# Fitting a minibinder to the helices of a DksA/TraR protein

How does a small protein grip a surface where carboxylates lie among alanines, leucines and threonines? The charged groups need partners or water, while the nonpolar patches need close cover. This is the problem posed by a mostly helical site on a DksA/TraR C4-type zinc finger domain-containing protein from Pseudomonadota. Every structure and binding outcome here is computed, with nothing measured in a laboratory.

Target sequence: MSSFTINRVPGGDYMNPAQKEFFEGVLRARLGEVADSARAAKEALAGLGIAADALDQGLIEEERNTLYRTLERLNAQSAEITRAIQAIKDDEYGWCEDTGEEIGLERLIAQPTAKLSAVAQARMESAAAHYNR

Starting 67-residue binder: SDNEAELRILAELAINLIDRLKEQGGNSERIANRLEEIIRRIREAAGGDEELLKEILDTLIEVAREQ

Co-folded model of the target and the binder:
Amino acid sequence: MSSFTINRVPGGDYMNPAQKEFFEGVLRARLGEVADSARAAKEALAGLGIAADALDQGLIEEERNTLYRTLERLNAQSAEITRAIQAIKDDEYGWCEDTGEEIGLERLIAQPTAKLSAVAQARMESAAAHYNR
Amino acid sequence: SDNEAELRILAELAINLIDRLKEQGGNSERIANRLEEIIRRIREAAGGDEELLKEILDTLIEVAREQ
């Protein structure tokens, strides 16, 4: 997947205008998908409350909780995507927030909202594992 | 599209029900009946796209086999 997609990224200097336009397109498409999923989850919530009032209330409440967790995740994804799009506008996209080095095209194809290089990400995860034991 | 978004939500509900079946000995019939309803809605939302439906159902089967 990532190697196939990397061949479609415009060539040239890192984060030239064509590359920024490419990633903005990817981010905006994902933002649309997240919005569609949020709408579907809200519609499922509305239908659940109506259709289920005569049935097992415990099972229906579990489904409601699943949908709320889904909406929370989708809101967080929307915020990440929006921040990445803003970073493109601010000419900051594609550069590691911790080190200033390139995040890299292959990494951004796999995770377009990445803010850290692979090295900085591994360092952060090592620190988090220390605190989560 | 709208159908894909609906399928993602329905699949997530189905996965949750499968996890509940794994956790309980009791109430399994009620959970199984609800899961069958969600699967029916998945078939309807897939709209005859057999490859998409197979992909979703294979995912659900894999979830059911997990320990």
């Amino acid at each position: 997947m990532s190697s196939f997609t990397i061949n479609r990224v415009p060539g040239g200097d890192y984060m030239n205008p064509a590359q920024k336009e490419f990633f903005e397109g990817v981010l905006r498409a994902r933002l649309g998908e997240v919005a569609d999923s949020a709408r579907a989850a809200k519609e499922a919530l509305a239908g659940l409350g109506i259709a289920a009032d005569a049935l097992d209330q415990g099972l229906i409440e579990e489904e409601r909780n699943t949908l709320y967790r889904t909406l929370e995740r989708l809101n967080a994804q929307s915020a990440e995507i929006t921040r990445a799009i803003q970073a493109i506008k601010d000419d900051e996209y594609g550069w590691c927030e911790d080190t200033g080095e390139e995040i890299g095209l292959e990494r951004l194809i796999a995770q377009p909202t990445a803010k850290l290089s692979a090295v900085a990400q591994a360092r952060m995860e090592s620190a988090a594992a220390h605190y989560n034991r | 599209s709208d159908n894909e978004a609906e399928l993602r939500i329905l699949a997530e509900l189905a996965i949750n029900l499968i996890d509940r079946l794994k956790e309980q000995g009791g109430n399994s019939e009620r959970i199984a009946n609800r899961l069958e309803e969600i699967i029916r809605r998945i078939r309807e939302a897939a709209g005859g796209d057999e490859e998409l439906l197979k992909e979703i159902l294979d995912t659900l089967i894999e979830v059911a086999r997990e320990q």

Each step modifies the best design so far and is compared with it. All replacements are in the binder.

## The first helix and its neighbor

Q: Binder Glu6 grazes target Ala40, while Glu12 hydrogen-bonds to target Thr70 and forms a salt bridge with target Arg73. What does E6P + E12A do?

A: The variant is predicted to bind far worse, with no reliable pose. Alanine cannot make those polar contacts, and proline may distort helix 1.

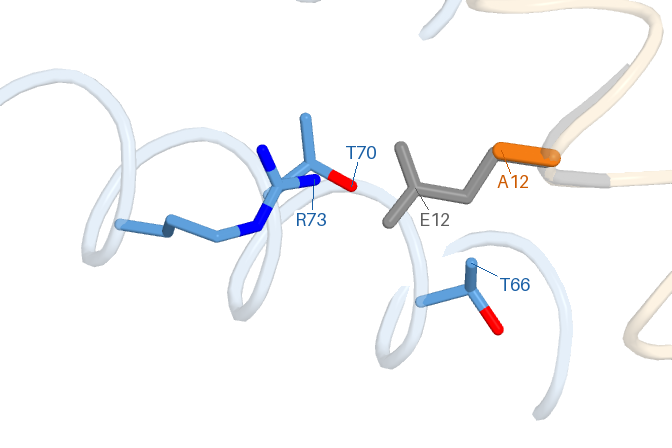
E12A on the earlier pose near Thr66, Thr70 and Arg73, with the old side chain gray, the new one orange and target residues blue. Throughout, dashed lines are the polar contacts of just the one model drawn; some don't hold up in repeat predictions, and the text doesn't count them.

Q: Binder Asn16 hydrogen-bonds to target Thr66, while Asp19 and Ala32 have no lasting target contact. How does E12D + N16L + D19E + A32R fare?

A: It ranks worse, and its placement is uncertain. Leucine cannot supply that hydrogen bond, and Asp12 may fall short of its partners.

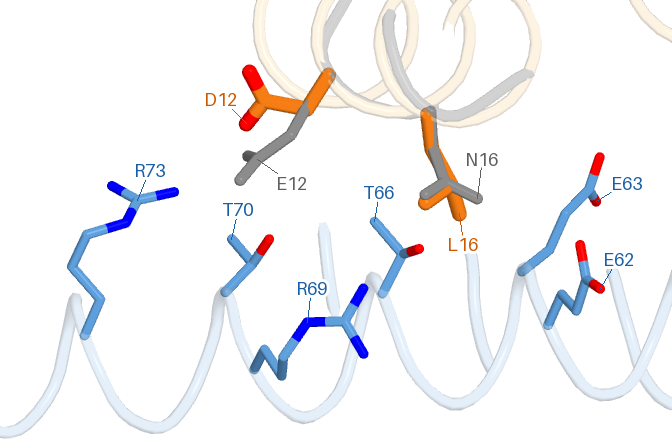
E12D + N16L on the earlier pose, near target Glu62, Thr66, Thr70 and Arg73.

Q: Binder Ile31, on helix 2, brushes target Leu59. What about shortening both it and Glu12, with E12D + I31V?

A: This is a poorer predicted binder, without a dependable pose. Charge is conserved, so lost reach at either position is a plausible cause.

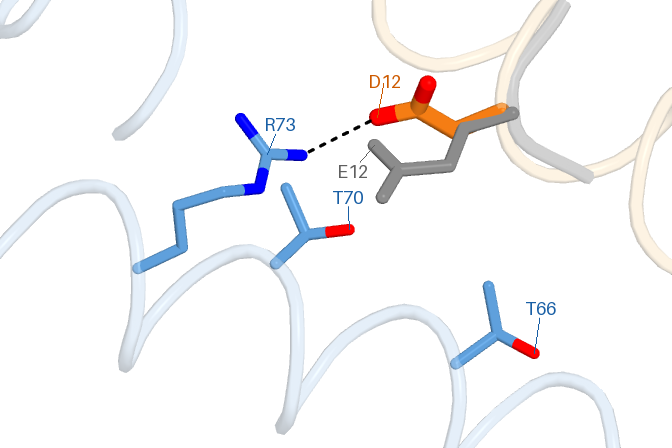
E12D beside target Thr66, Thr70 and Arg73.

Q: Binder Asp2 pairs with target Arg39 but lies near the like-charged target Asp36. Leu17 lightly touches target Leu59 and Glu63. What follows from D2W + L17V?

A: It underperforms badly in silico, leaving the binding mode unclear. Tryptophan may be too bulky, or valine may weaken the helix.

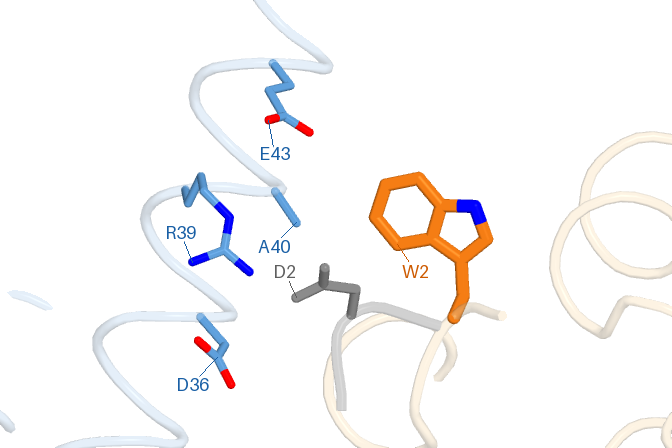
D2W on the earlier pose, near target Asp36, Arg39, Ala40 and Glu43.

## The second helix and the acidic patch

Q: Binder Arg30 rests against target Asp56 in a salt bridge, and Ile38 grazes target Glu63. How does R30Q + I38Q compare?

A: It is predicted to destabilize the complex, and no trustworthy pose emerges. Neutral glutamine gives up the salt bridge, though Gln38 could also contribute.

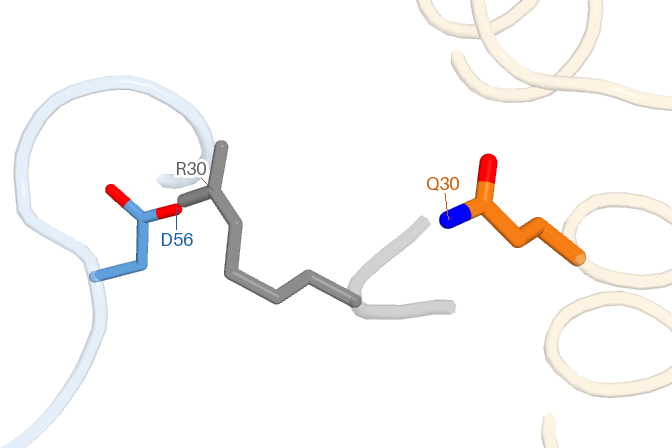
R30Q on the earlier pose, beside target Asp56.

Q: Binder Arg34 lies against target Leu59 and Glu63, forming a salt bridge with the latter. What happens when it changes along with Glu12, Leu17 and Ile31, in E12F + L17T + I31L + R34L?

A: Predicted binding is far worse, with no settled orientation. Nonpolar residues at 12 and 34 probably leave target charges unpartnered.

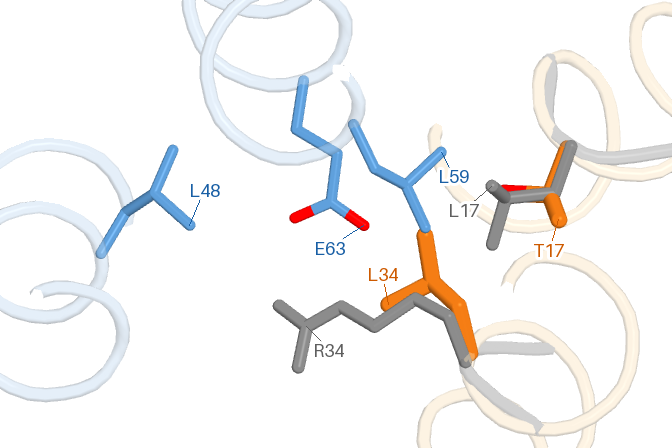
R34L + L17T on the earlier pose, near target Leu48, Leu59 and Glu63.

Q: Binder Leu13 nestles against target Glu63, Thr66 and Leu67. Changing it with Glu6, Glu12 and Arg34 gives E6K + E12K + L13I + R34Y. What results?

A: The variant ranks far worse and cannot be placed reliably. Lys12 would face the positive target Arg73, and Tyr34 lacks a charge for target Glu63.

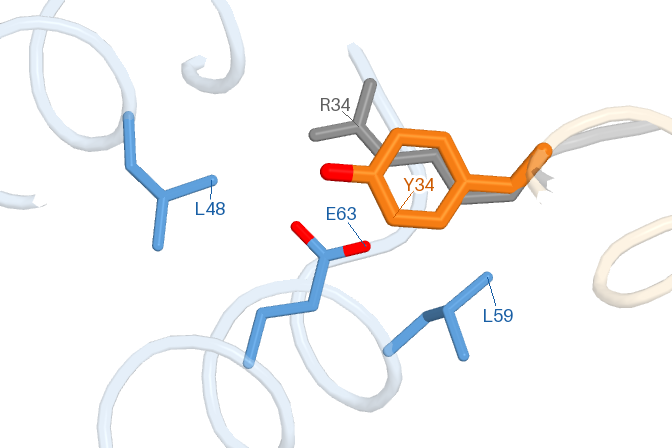
R34Y on the earlier pose, near target Leu48, Leu59 and Glu63.

Q: Binder Asp2 sits by target Asp36 and Arg39, and Arg30 pairs with target Asp56. What does D2P + R30K do?

A: It is predicted to bind better and becomes the best design so far. Lys30 keeps the packing and salt bridge with target Asp56, while Pro2 makes no lasting contact. Relief of repulsion from target Asp36 may explain the gain, and proline is usually tolerated at a helix's start.

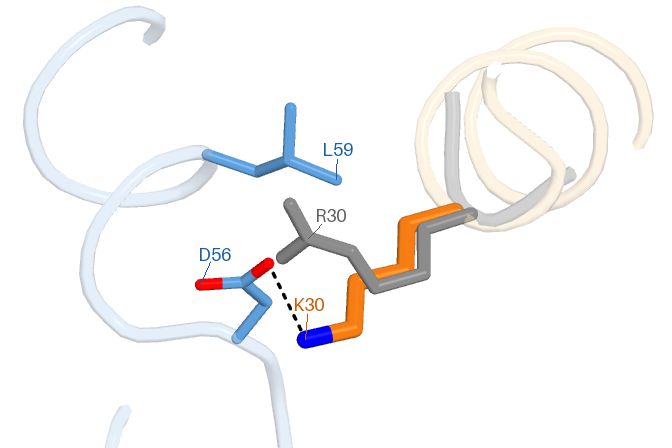
R30K beside target Asp56 and Leu59.

## Along the two contact helices

Q: Binder Ala5 packs against target Asp36, Glu6 skims target Ala40, and Ile38 now lacks a steady contact. How does A5V + E6D + I38G fare?

A: It is a much poorer predicted binder, with an uncertain pose. All three new residues favor helices less, and valine may crowd the target.

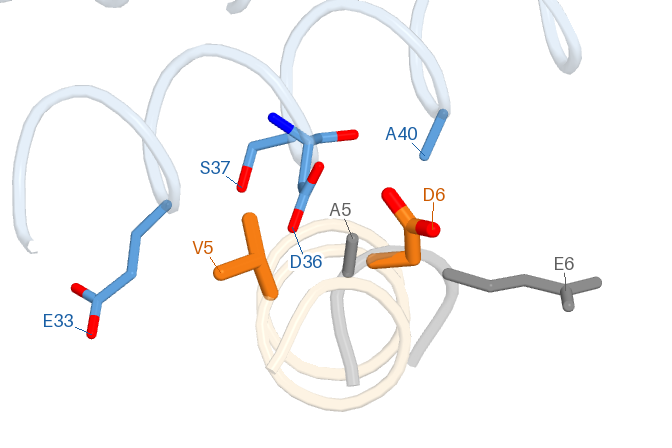
E6D + A5V on the earlier pose, near target Asp36, Ser37 and Ala40.

Q: Binder Asn16 now only brushes target Glu62 and Thr66, and Ala46 has no regular partner. With Ala5 against target Asp36 and Lys30 against target Asp56, what does A5E + N16L + K30R + A46V do?

A: It ranks far worse, yielding no credible pose. Glu5 would press a negative charge against target Asp36, one likely cause.

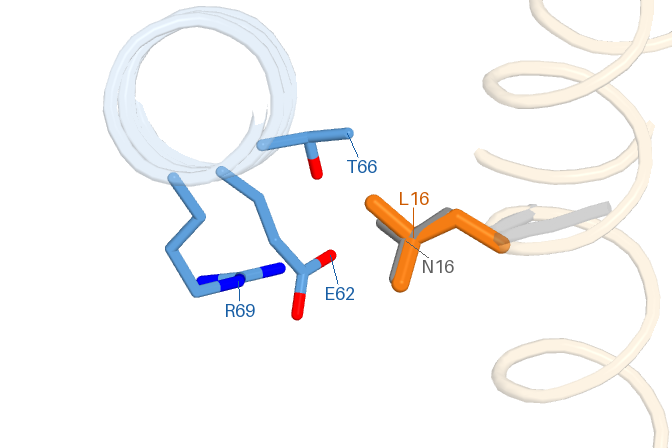
N16L on the earlier pose, near target Glu62, Thr66 and Arg69.

Q: Binder Arg8 grazes target Ser37, and Lys30 pairs with target Asp56. What comes of R8K + K30Y?

A: The pair is predicted to destabilize the complex greatly, leaving its geometry unresolved. Lys8 conserves charge, so the lost salt bridge at 30 is the likelier culprit.

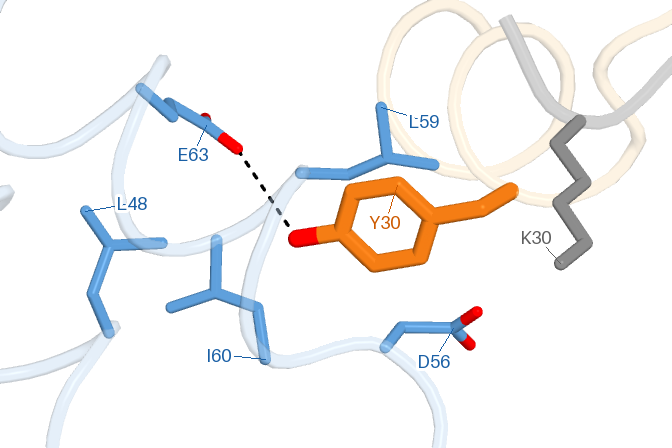
K30Y near target Asp56, Leu59, Ile60 and Glu63.

Q: Binder Ser1 lightly touches target Asp36. Glu12 packs against and hydrogen-bonds to target Thr70, and still pairs with target Arg73. What about S1A + E12Q?

A: The variant is predicted to bind far worse, with no dependable placement. Glutamine keeps the length, suggesting that charge matters at 12, although Ser1 may also help cap the helix.

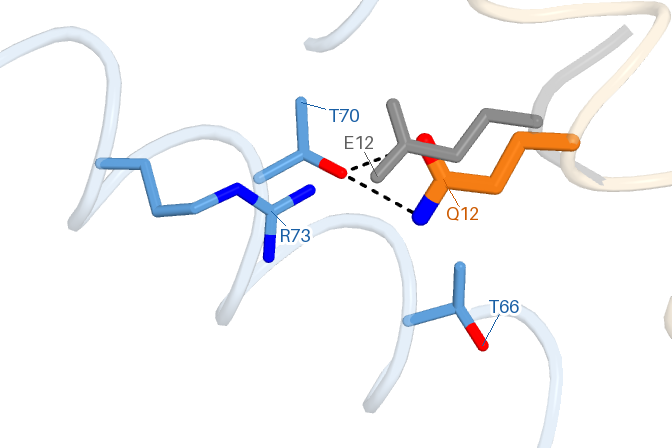
E12Q beside target Thr66, Thr70 and Arg73.

Q: Binder Ile9 covers target Ala40 and Ala41, and Arg20 lies against target Glu62 in a salt bridge. Ala5 and Arg8 meet target Asp36 and Ser37, respectively. How does A5I + R8N + I9F + R20I compare?

A: It heavily underperforms in silico, and its pose is doubtful. Extra bulk at 5 and 9 may push the helices apart, while Ile20 forfeits a salt bridge.

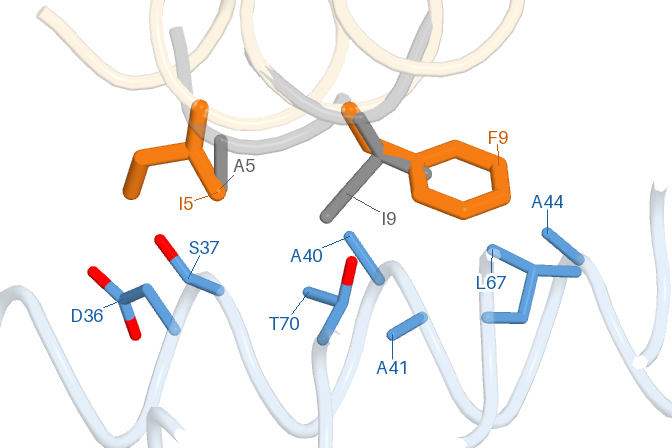
I9F + A5I on the earlier pose, near target Asp36, Ala40 and Ala41.

Q: Binder Asp58, on helix 3, has no steady target contact, while Glu12, Asn16 and Lys30 keep the partners just described. What does E12D + N16L + K30R + D58E do?

A: It ranks far worse, without a reliable pose. E12D and N16L recur from earlier poorer variants, which casts suspicion on them without separating their effects.

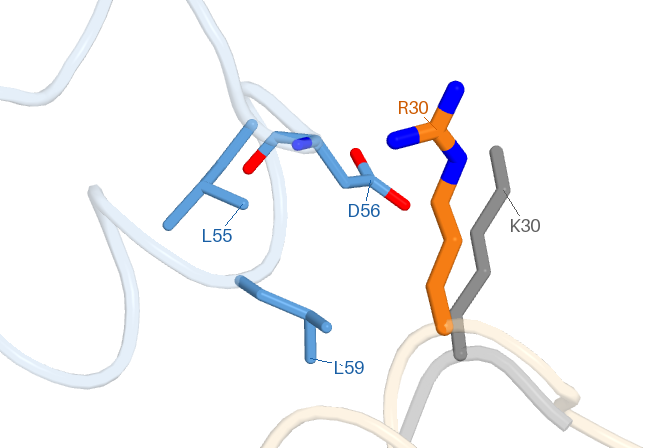
K30R on the earlier pose, near target Leu55, Asp56 and Leu59.

Q: Binder Glu6 skims target Ala40, Asn16 skims target Glu62 and Thr66, and Arg20 pairs with target Glu62. What follows from E6M + N16Q + R20K?

A: This is a better predicted binder, and all three replacements carry forward. Met6 packs against target Ala40 and Glu43, and Gln16 hydrogen-bonds to target Thr66. Lys20 keeps the salt bridge and rests on target Leu59, though Lys30 stops packing against target Asp56. Nonpolar cover at 6 and longer reach at 16 may both help.

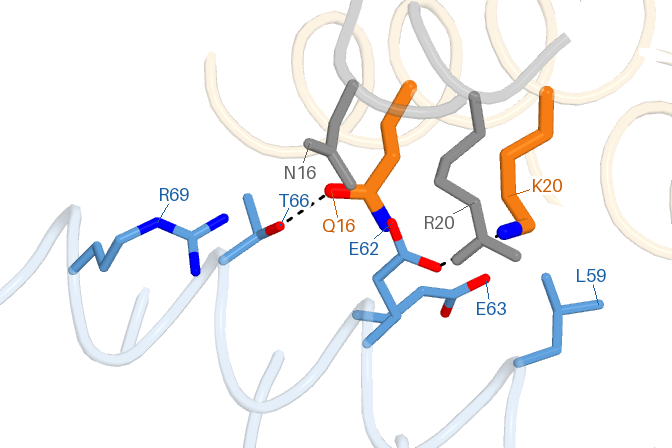
N16Q + R20K near target Leu59, Glu62 and Thr66.

Q: Binder Lys30 now only grazes target Asp56 and Leu59, while Asn3, Ala32 and Lys54 have no lasting target contacts. How does N3V + K30R + A32K + K54R fare?

A: It outperforms in silico and becomes the best design so far. Arg30 forms salt bridges with target Asp53 and Asp56 and packs against target Leu55, Asp56 and Leu59. The other new residues still lack steady contacts. Arginine's broad charged group plausibly helps, but K30R also appears in two much poorer variants, so its value may depend on the accompanying changes.

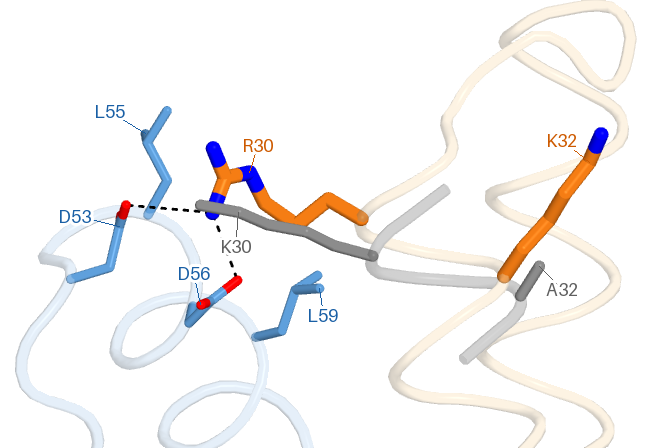
K30R + A32K with target Asp53, Leu55, Asp56 and Leu59.

Q: Binder Ala5 sits against target Asp36, and Leu13 against target Glu63, Thr66 and Leu67. What does A5S + L13T do?

A: Predicted binding is far worse, with no convincing pose. Threonine probably covers the central patch poorly, and both replacements are less favorable in a helix.

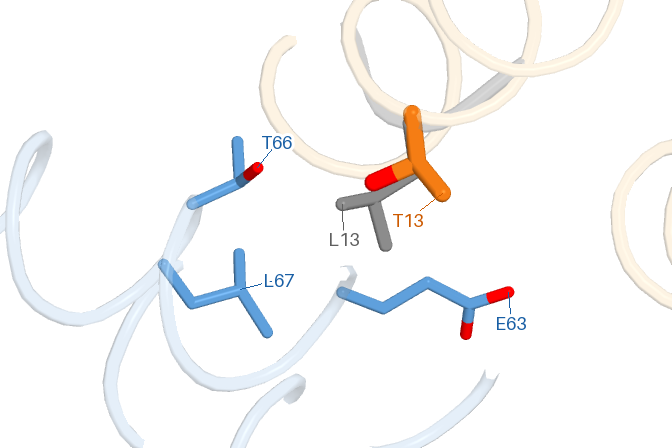
L13T on the earlier pose, near target Glu63, Thr66 and Leu67.

## The whole interface

The best design overall comes from N3V + K30R + A32K + K54R, built on D2P + R30K and E6M + N16Q + R20K. It ranks far better than the start and has a confidently predicted interface.

Final sequence: SPVEAMLRILAELAIQLIDKLKEQGGNSERIKNRLEEIIRRIREAAGGDEELLREILDTLIEVAREQ

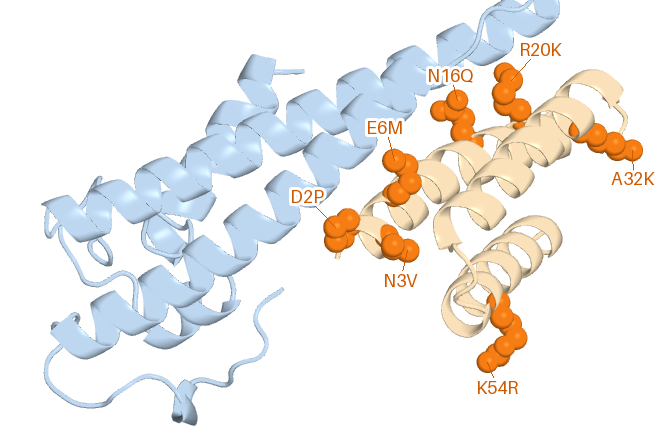
The final complex, with the target pale blue, the binder pale orange and side chains that differ from the start as orange spheres.

Replacements always come in groups here, so individual preferences are inferences. Along binder helix 1, the predictions favor Pro2 and a small Ala5 against target Asp36, with nonpolar Met6 and Ile9 over target Ala40 and Leu13 against target Leu67. They favor Glu12 and Gln16 as long polar partners for target Thr70 and Thr66, respectively. Every variant that replaces Glu12 ranks worse, although its salt bridge to target Arg73 is absent from the final model.

The acidic patch appears to want long, positive side chains: binder Lys20 for target Glu62, Arg30 for target Asp53 and Asp56, and Arg34 for target Glu63. Their stems join binder Ile31 around target Leu59, while binder Arg41 hydrogen-bonds to the backbone of target Gly47. The predictions argue against neutralizing binder positions 20, 30 or 34, placing acid beside target Asp36, adding bulk at 5 or 9, using leucine at 16, or giving up the leucine at 13.